# Designing a minibinder for a thioesterase domain-containing protein

The target is a thioesterase domain-containing protein from Alphaproteobacteria.

Target sequence: MSDAVPEGYSYAPSPSAFPNHVGRIFHKTVELPGGEAEKWIALYVEDHHVNSWGMAHGGLIAFLAEVATSSAAWDPSGPPVVTISLTTQFLRAPKLGQLLEMRSQATRRTRSLVFVDAQAFADGELQFTATAVNKVIGG

Starting minibinder: GLEERLRRLRRSFEEVMRAYRAAFLRYLRNVAEHDDDDEEAREVRRALLARMRYYYERLQAIGEKIFELEQALAQ

Co-folded model of the target and the binder:
Amino acid sequence: MSDAVPEGYSYAPSPSAFPNHVGRIFHKTVELPGGEAEKWIALYVEDHHVNSWGMAHGGLIAFLAEVATSSAAWDPSGPPVVTISLTTQFLRAPKLGQLLEMRSQATRRTRSLVFVDAQAFADGELQFTATAVNKVIGG
Amino acid sequence: GLEERLRRLRRSFEEVMRAYRAAFLRYLRNVAEHDDDDEEAREVRRALLARMRYYYERLQAIGEKIFELEQALAQ
């Protein structure tokens, strides 16, 4: 499978071991007019990600959804956050060999909570959606 | 060569990672042990957050270099 960094993305190993064991997760921030940004992650679907039918495991999907939504919720200059709710809708199963790309965006912040929406695409087609609630620790 | 530089970068990554985790654990203890209106505790939390941000940025920079050297070794 390709190790090439997808166009527009960058890569650095995670400070956490678990994401690094799953695979290389690429990151991109898309600036929008008016200052709002989208957070994107991407991962190549490889042999260890799929079941015996060549389709990505639901556990990988849930993990990627958690990574994507956390990346939108957490500002490295601010307090840490923790995921307290994650809901996914599995619309299509990503397949071996595809580049899975997921965008995420915080939609609401309260004093102690961040609400995040995310959508994932492969070959231009929507694969799954997610919503998350993150709790701000010590904010 | 490349292999020795990569080993040094990996050691540096681990050292900064330990510092990052230590700062994070101190942050969590501060939150658990002090009320929200304890201004002295809040000032310590702000300093720990700044330190954590610095270490996080260092980990990203070192990690990017590690990735570059790994790609170079793979040809």
């Amino acid at each position: 499978m390709s190790d090439a960094v997808p166009e527009g993305y960058s890569y650095a190993p995670s400070p956490s071991a678990f994401p690094n064991h799953v695979g290389r997760i690429f990151h991109k921030t898309v600036e929008l007019p008016g200052g709002e940004a989208e957070k994107w992650i991407a991962l190549y679907v490889e042999d260890h990600h799929v079941n015996s039918w060549g389709m990505a495991h639901g556990g990988l999907i849930a993990f990627l959804a958690e990574v994507a939504t956390s990346s939108a919720a957490w500002d490295p200059s601010g307090p840490p956050v923790v995921t307290i709710s994650l809901t996914t809708q599995f619309l299509r199963a990503p397949k071996l060999g595809q580049l899975l790309e997921m965008r995420s965006q915080a939609t609401r912040r309260t004093r102690s909570l961040v609400f995040v929406d995310a959508q994932a695409f492969a070959d231009g087609e929507l694969q799954f959606t997610a919503t998350a609630v993150n709790k701000v620790i010590g904010g | 060569g490349l292999e020795e530089r990569l080993r040094r970068l990996r050691r540096s990554f681990e050292e900064v990672m330990r510092a990052y985790r230590a700062a994070f654990l101190r942050y969590l203890r501060n939150v658990a042990e002090h009320d929200d209106d304890d201004e002295e505790a809040r000032e310590v939390r702000r300093a720990l957050l700044a330190r954590m941000r610095y270490y996080y940025e260092r980990l990203q920079a070192i990690g990017e270099k590690i990735f570059e050297l790994e790609q170079a070794l793979a040809q």

All structures and binding outcomes here are computed predictions, not measurements.

## The faces of the binder's two helices

Claim: the binder mutant Glu64→Asp binds better than the starting design. Agree or disagree?

Prediction: Disagree; it binds worse. Glu64, on helix 2, rests against the target's Ala12. Aspartate keeps the charge but is one carbon shorter, so reach may matter, although the modelled complex is too uncertain to show this. The starting design remains the current lead.

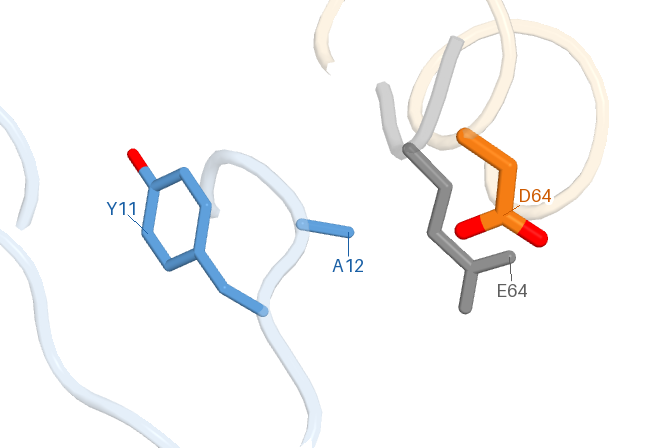
Glu64→Asp beside target Tyr11 and Ala12, with the old side chain gray, the new one orange and the target's residues blue. Each close-up shows one of several predicted models, with close polar atoms joined by dashes; some don't hold up in repeat predictions, and the text doesn't count them.

In which direction do Met17→Leu and Tyr27→Met together push binding?

Prediction: Downward. On helix 1, Met17 lies against target Pro15, while Tyr27 contacts target Pro80 and Ile137 and hydrogen-bonds to the backbone of Ile137 and Gly138. Methionine lacks tyrosine's ring and hydroxyl, a plausible cost. However, the mutant has no reliable placement, and neither replacement can be blamed alone. Both are dropped.

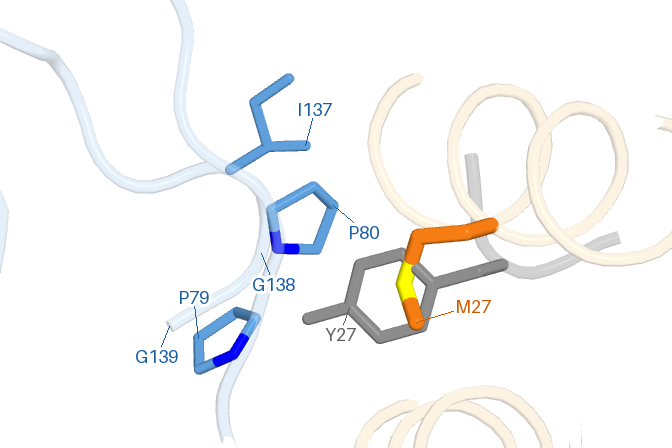
Tyr27→Met with target Pro79, Pro80, Ile137, Gly138 and Gly139.

Do Tyr20→Gln and Leu59→Met make the binder stick better to the target?

Prediction: No, they make binding worse. Tyr20, on helix 1, grazes target Trp74, and Leu59, on helix 2, meets target Pro15. Trading a ring and a branched side chain for flexible ones may loosen this patch, but the mutant's position on the target is uncertain and the two effects cannot be separated. Neither is kept.

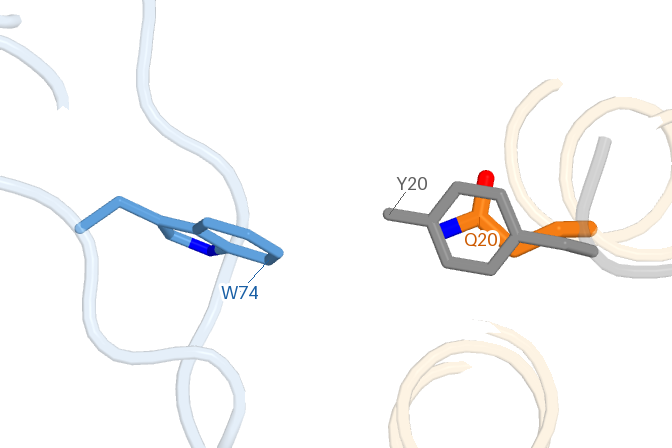
Tyr20→Gln beside target Trp74.

Do Phe13→Trp and Gln60→Met compromise binding relative to the current lead?

Prediction: No, they improve it. Phe13, on helix 1, only brushes target Pro13 and Ser14, and Gln60, on helix 2, only brushes target Ala12. Both new side chains settle against target Pro15, whose nonpolar ring probably suits a broad indole and a hydrophobic methionine. Binder Arg53 also gains contact with target Pro76, though binder Arg42 now approaches the like-charged target Arg111. The pair shares the credit, and this mutant becomes the current lead.

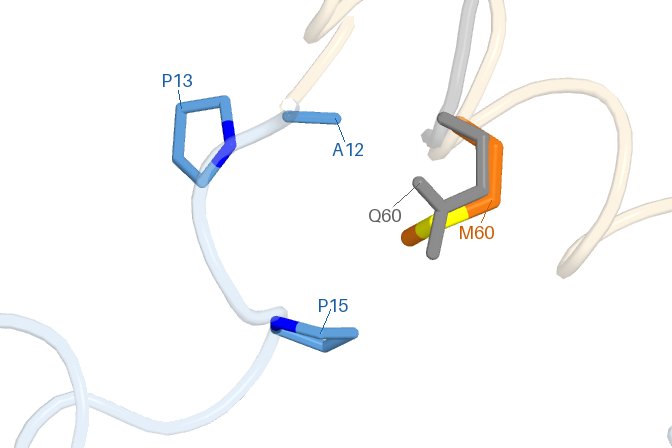
Gln60→Met with target Ala12, Pro13 and Pro15.

Claim: the Phe24→Leu mutant is a better binder than the current lead. Agree or disagree?

Prediction: Agree, it binds better. Both side chains reach from helix 1 to target Pro80, so the contact does not require an aromatic ring. The smaller leucine may fit more easily, and binder Arg42 no longer sits close to target Arg111, which could relieve repulsion. Leu24 is carried forward.

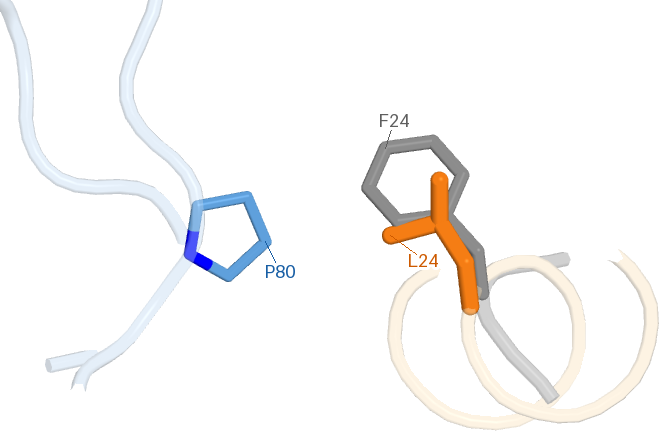
Phe24→Leu beside target Pro80.

## The binder's loop and helix 2

In which direction does Asp36→Glu push binding?

Prediction: Nowhere; it stays about level. Asp36, in the loop between the binder's helices, has no lasting target contact. The longer glutamate just reaches target Arg111, apparently too glancingly for the opposite charges to help. Asp36 stays.

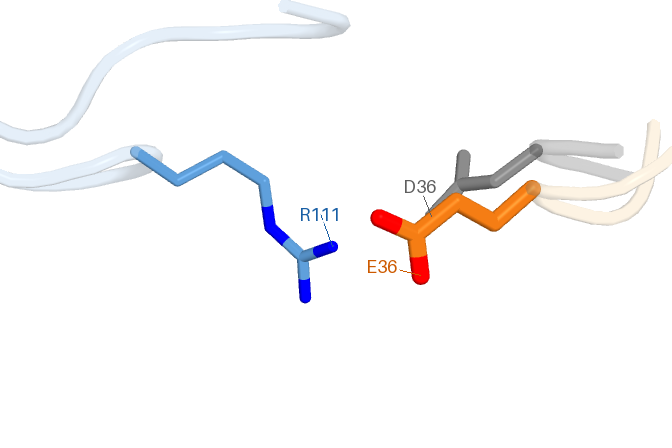
Asp36→Glu beside target Arg111.

Does Tyr56→Arg make the binder stick better to the target?

Prediction: No, it makes binding much worse. Tyr56, on helix 2, lies against target Pro15, Trp74 and Pro76, bridging separate loops. Arginine keeps Trp74 and hydrogen-bonds to the Pro76 backbone, but gives up packing against both prolines. Binder Leu24, Arg53 and Met60 also lose their contacts with target Pro80, Pro76 and Pro15, respectively. Tyrosine's ring seems to seat the wider interface, and it is retained.

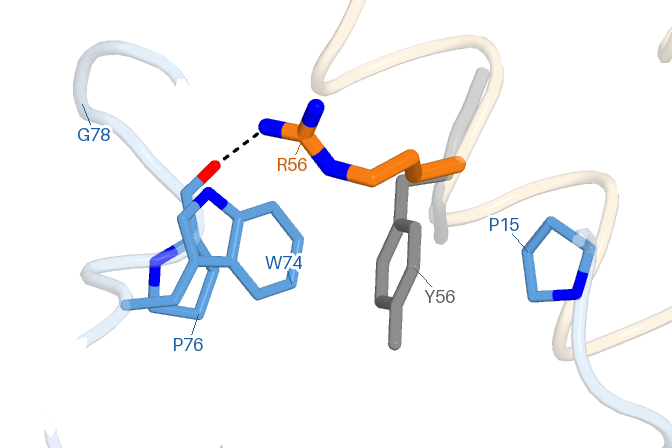
Tyr56→Arg with target Pro15, Trp74, Pro76 and Gly78.

Do Met52→Gln and Arg53→Lys compromise binding relative to the current lead?

Prediction: No, they are an improvement. On helix 2, Met52 only skims target Pro80, whereas Gln52 hydrogen-bonds to the backbone of target Pro76 and Gly78. Lys53 preserves arginine's contacts with target Pro76 and Ser77. An amide suits a loop's exposed backbone and is the likelier explanation, but neither replacement is tested alone. Both join the current lead.

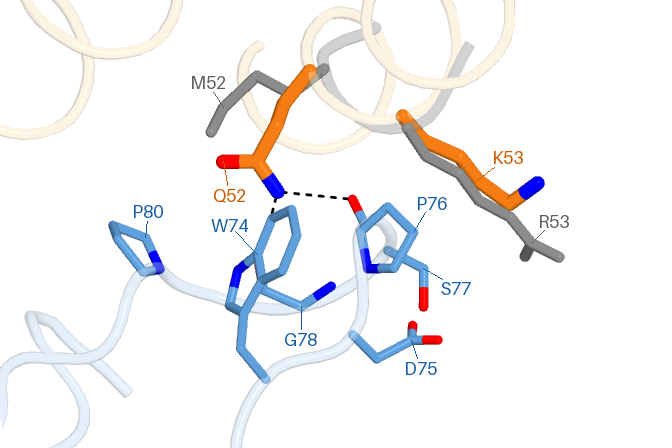
Met52→Gln and Arg53→Lys with target Trp74, Asp75, Pro76, Ser77, Gly78 and Pro80.

Claim: the Phe67→Leu mutant is a better binder than the current lead. Agree or disagree?

Prediction: Disagree; it binds far worse. Phe67, late in helix 2, nestles among target Val5, Tyr11 and Arg24, and leucine reaches only Val5. Farther away, binder Gln52 and Lys53 lose target Pro76 and binder Tyr56 loses target Trp74, although binder Tyr20 gains a hydrogen bond to the Pro76 backbone. A flat ring probably suits the neighbouring tyrosine and arginine and helps hold the helix in place. Phe67 stays.

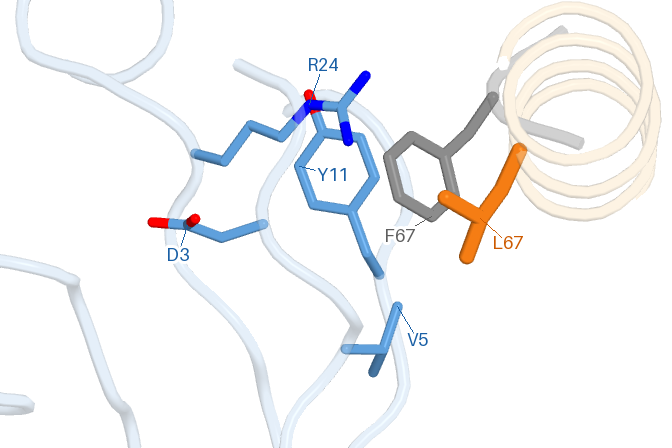
Phe67→Leu with target Asp3, Val5, Tyr11 and Arg24.

In which direction does Arg42→Thr push binding?

Prediction: Neither way to any real extent. Arg42, on helix 2, hydrogen-bonds to the backbone of Gly139, the target's last residue, while the short threonine makes no steady contact. A bond to a presumably mobile chain end may be worth little. The current lead is unchanged.

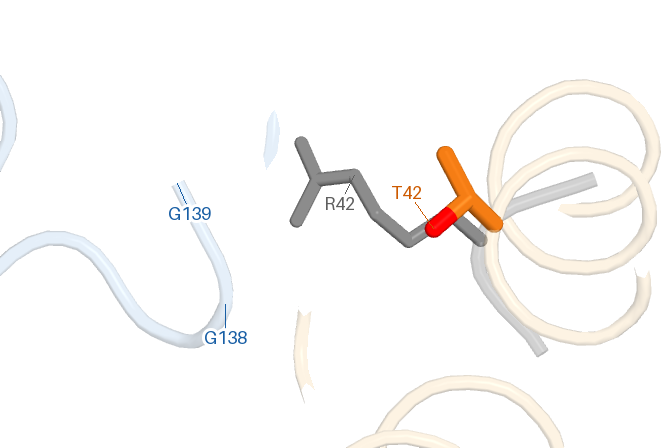
Arg42→Thr beside target Gly138 and Gly139.

Does Leu49→Glu make the binder stick better to the target?

Prediction: No, it weakens binding. Glutamate, like leucine, reaches from helix 2 to target Gly78 and Pro79, and binder Tyr27 gains contact with Pro79. However, binder Gln52 loses its hydrogen bonds to target Pro76 and Gly78. The replacement may unsettle the fit against this loop, which also offers the charge no evident partner. Leu49 is kept.

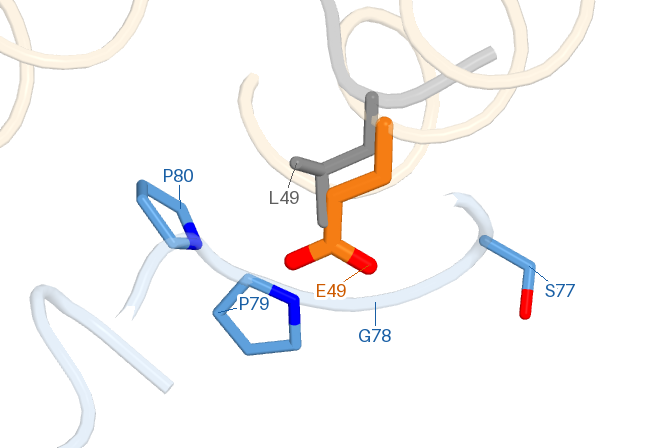
Leu49→Glu with target Ser77, Gly78, Pro79 and Pro80.

Does Leu49→Tyr compromise binding relative to the current lead?

Prediction: Yes, it does. Tyrosine also contacts target Gly78 and Pro79, and again binder Gln52 loses its backbone hydrogen bonds. Since an uncharged ring has the same effect as glutamate, charge cannot be the whole story. Leucine's compact, nonpolar shape probably lets the target loop sit where Gln52 can reach it. Leu49 remains.

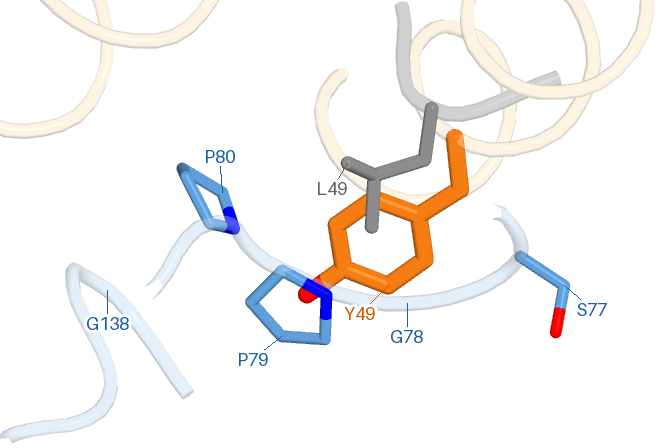
Leu49→Tyr with target Ser77, Gly78, Pro79, Pro80 and Gly138.

## Helix 1 and the aromatic side chains of helix 2

Claim: the Tyr20→Phe mutant is a better binder than the current lead. Agree or disagree?

Prediction: Disagree; it is about equal. Tyr20 lightly touches target Pro15 and Trp74, while phenylalanine sits more firmly against Pro15. The hydroxyl appears dispensable. The earlier mutant containing Gln20 is consistent with a preference for a ring, but it also altered Leu59. The current lead keeps Tyr20.

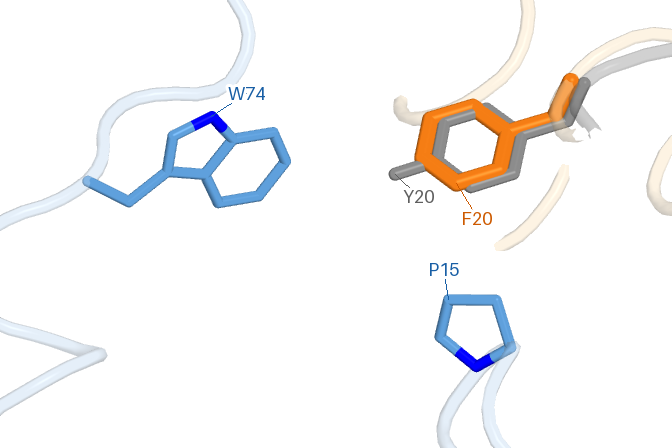
Tyr20→Phe with target Pro15 and Trp74.

In which direction do Val31→Thr and Phe67→Asn together push binding?

Prediction: Sharply downward. Thr31, on helix 1, keeps valine's contact with target Gly138 and adds Ile137. Asn67 merely grazes target Tyr11, abandoning Val5 and Arg24. Binder Trp13, Tyr27 and Met60 gain contacts, but Gln52 and Lys53 lose target Pro76, and Tyr56 loses target Pro15. Given the Phe67→Leu result, the missing ring is the likely cause, and threonine's own effect is unknown. Neither replacement is kept.

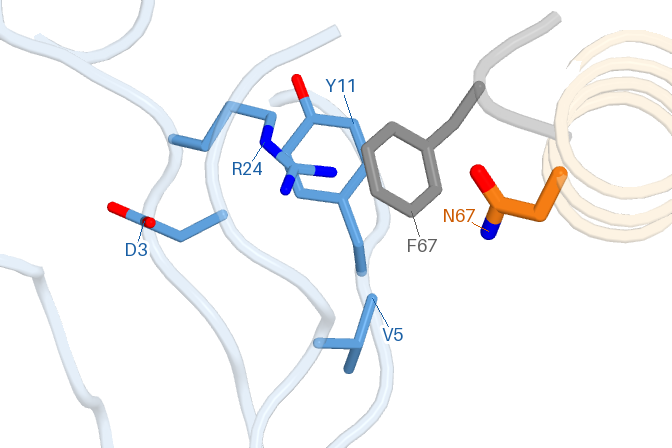
Phe67→Asn with target Asp3, Val5, Tyr11 and Arg24.

Do Tyr56→Trp and Phe67→Asp make the binder stick better to the target?

Prediction: No, binding is far weaker. Trp56 contacts target Pro76 and Ser77 but leaves Pro15 and Trp74. Asp67 finds no stable partner, despite a charge that might have suited target Arg24. Binder Tyr20 gains a hydrogen bond to the target's Pro76 backbone, but binder Lys53 loses Pro76, and Leu59 and Met60 lose target Pro15. Removing Phe67 could explain the drop by itself, so tryptophan's share is unclear. Both are discarded.

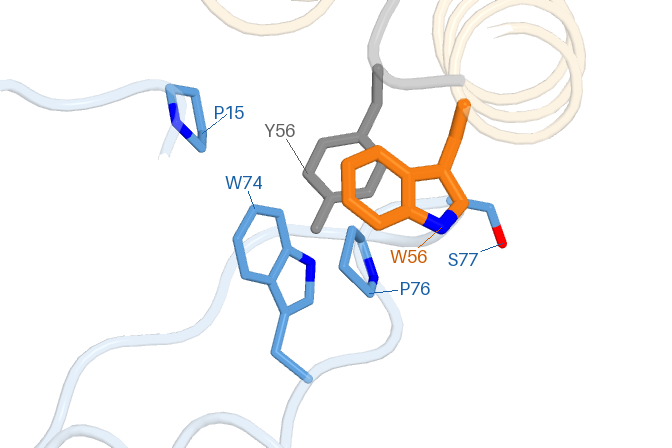
Tyr56→Trp with target Pro15, Trp74, Pro76 and Ser77.

Does Met17→Arg compromise binding relative to the current lead?

Prediction: No, it improves binding. Arginine preserves methionine's contact with target Pro15 and adds a hydrogen bond to that residue's backbone. Binder Trp13, a helical turn away, also settles against target Pro13 and Ser14. A long carbon stem with a hydrogen-bonding tip seems to serve both the proline's ring and its carbonyl, which the leucine tried earlier could not do. Arg17 enters the current lead.

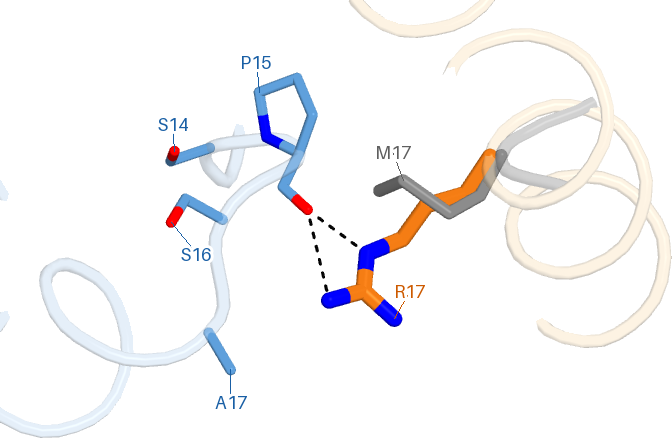
Met17→Arg with target Ser14, Pro15, Ser16 and Ala17.

Claim: the Asn30→Val mutant is a better binder than the current lead. Agree or disagree?

Prediction: Disagree; the two are roughly equal. Neither side chain at this helix 1 position holds a contact with the target. A salt bridge appears between binder Asp36 and target Arg111, but brings no clear benefit. Asn30 stays.

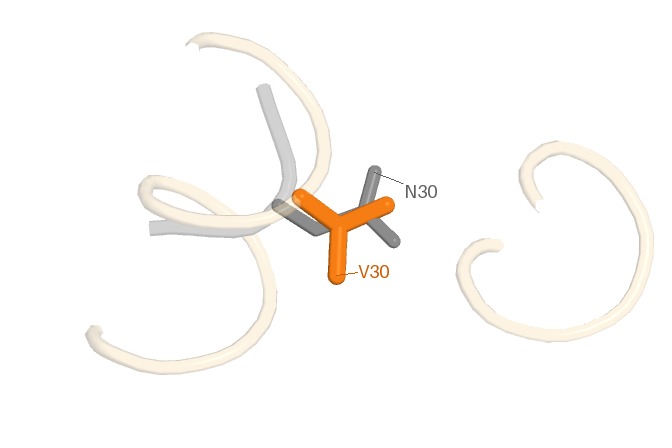
Asn30→Val, with no target residue close enough to be drawn.

## What this target wants from a binder

The best design overall carries Phe13→Trp, Met17→Arg, Phe24→Leu, Met52→Gln, Arg53→Lys and Gln60→Met. It is predicted to bind far better than the starting design, with a confidently modelled interface.

Final minibinder: GLEERLRRLRRSWEEVRRAYRAALLRYLRNVAEHDDDDEEAREVRRALLARQKYYYERLMAIGEKIFELEQALAQ

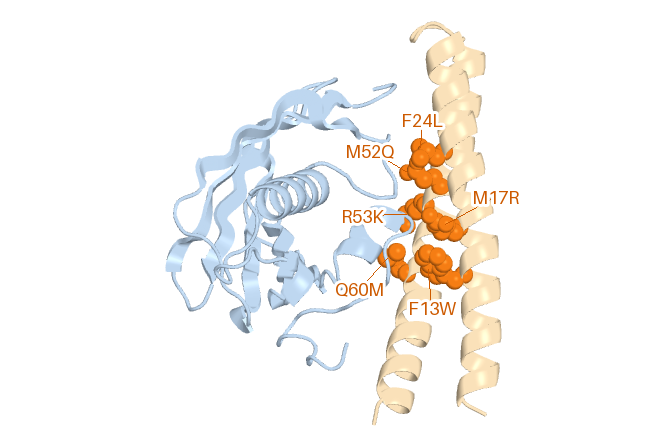
The whole final complex, with the target pale blue, the binder pale orange and the side chains that differ from the start as orange spheres.

The predictions favor a binder that covers the target's proline-rich loops with nonpolar surface and hydrogen-bonds to their backbone. Binder Trp13, Tyr20, Leu59 and Met60 surround target Pro15, and Arg17 supplies both packing and a hydrogen bond there. Tyrosine at binder position 56 links that patch to target Trp74 and Pro76, while phenylalanine at 67 spans target Val5, Tyr11 and Arg24.

Along the target's Pro76 to Pro80 loop, the favored binder side chains are compact leucines at 24 and 49 and glutamine at 52, paired with Lys53. Binder Tyr27, Leu28 and Val31 meet the target's tail at Ile137 and Gly138, and binder Glu70 forms a salt bridge with target Arg24, though none of these is tested alone.

The predictions argue most strongly against removing the ring at binder position 67 or placing arginine at 56. They also disfavor glutamate or tyrosine at 49 and shortening Glu64 to aspartate. The replacements tried at binder positions 30, 36 and 42, on the fringe of the interface, make little predicted difference.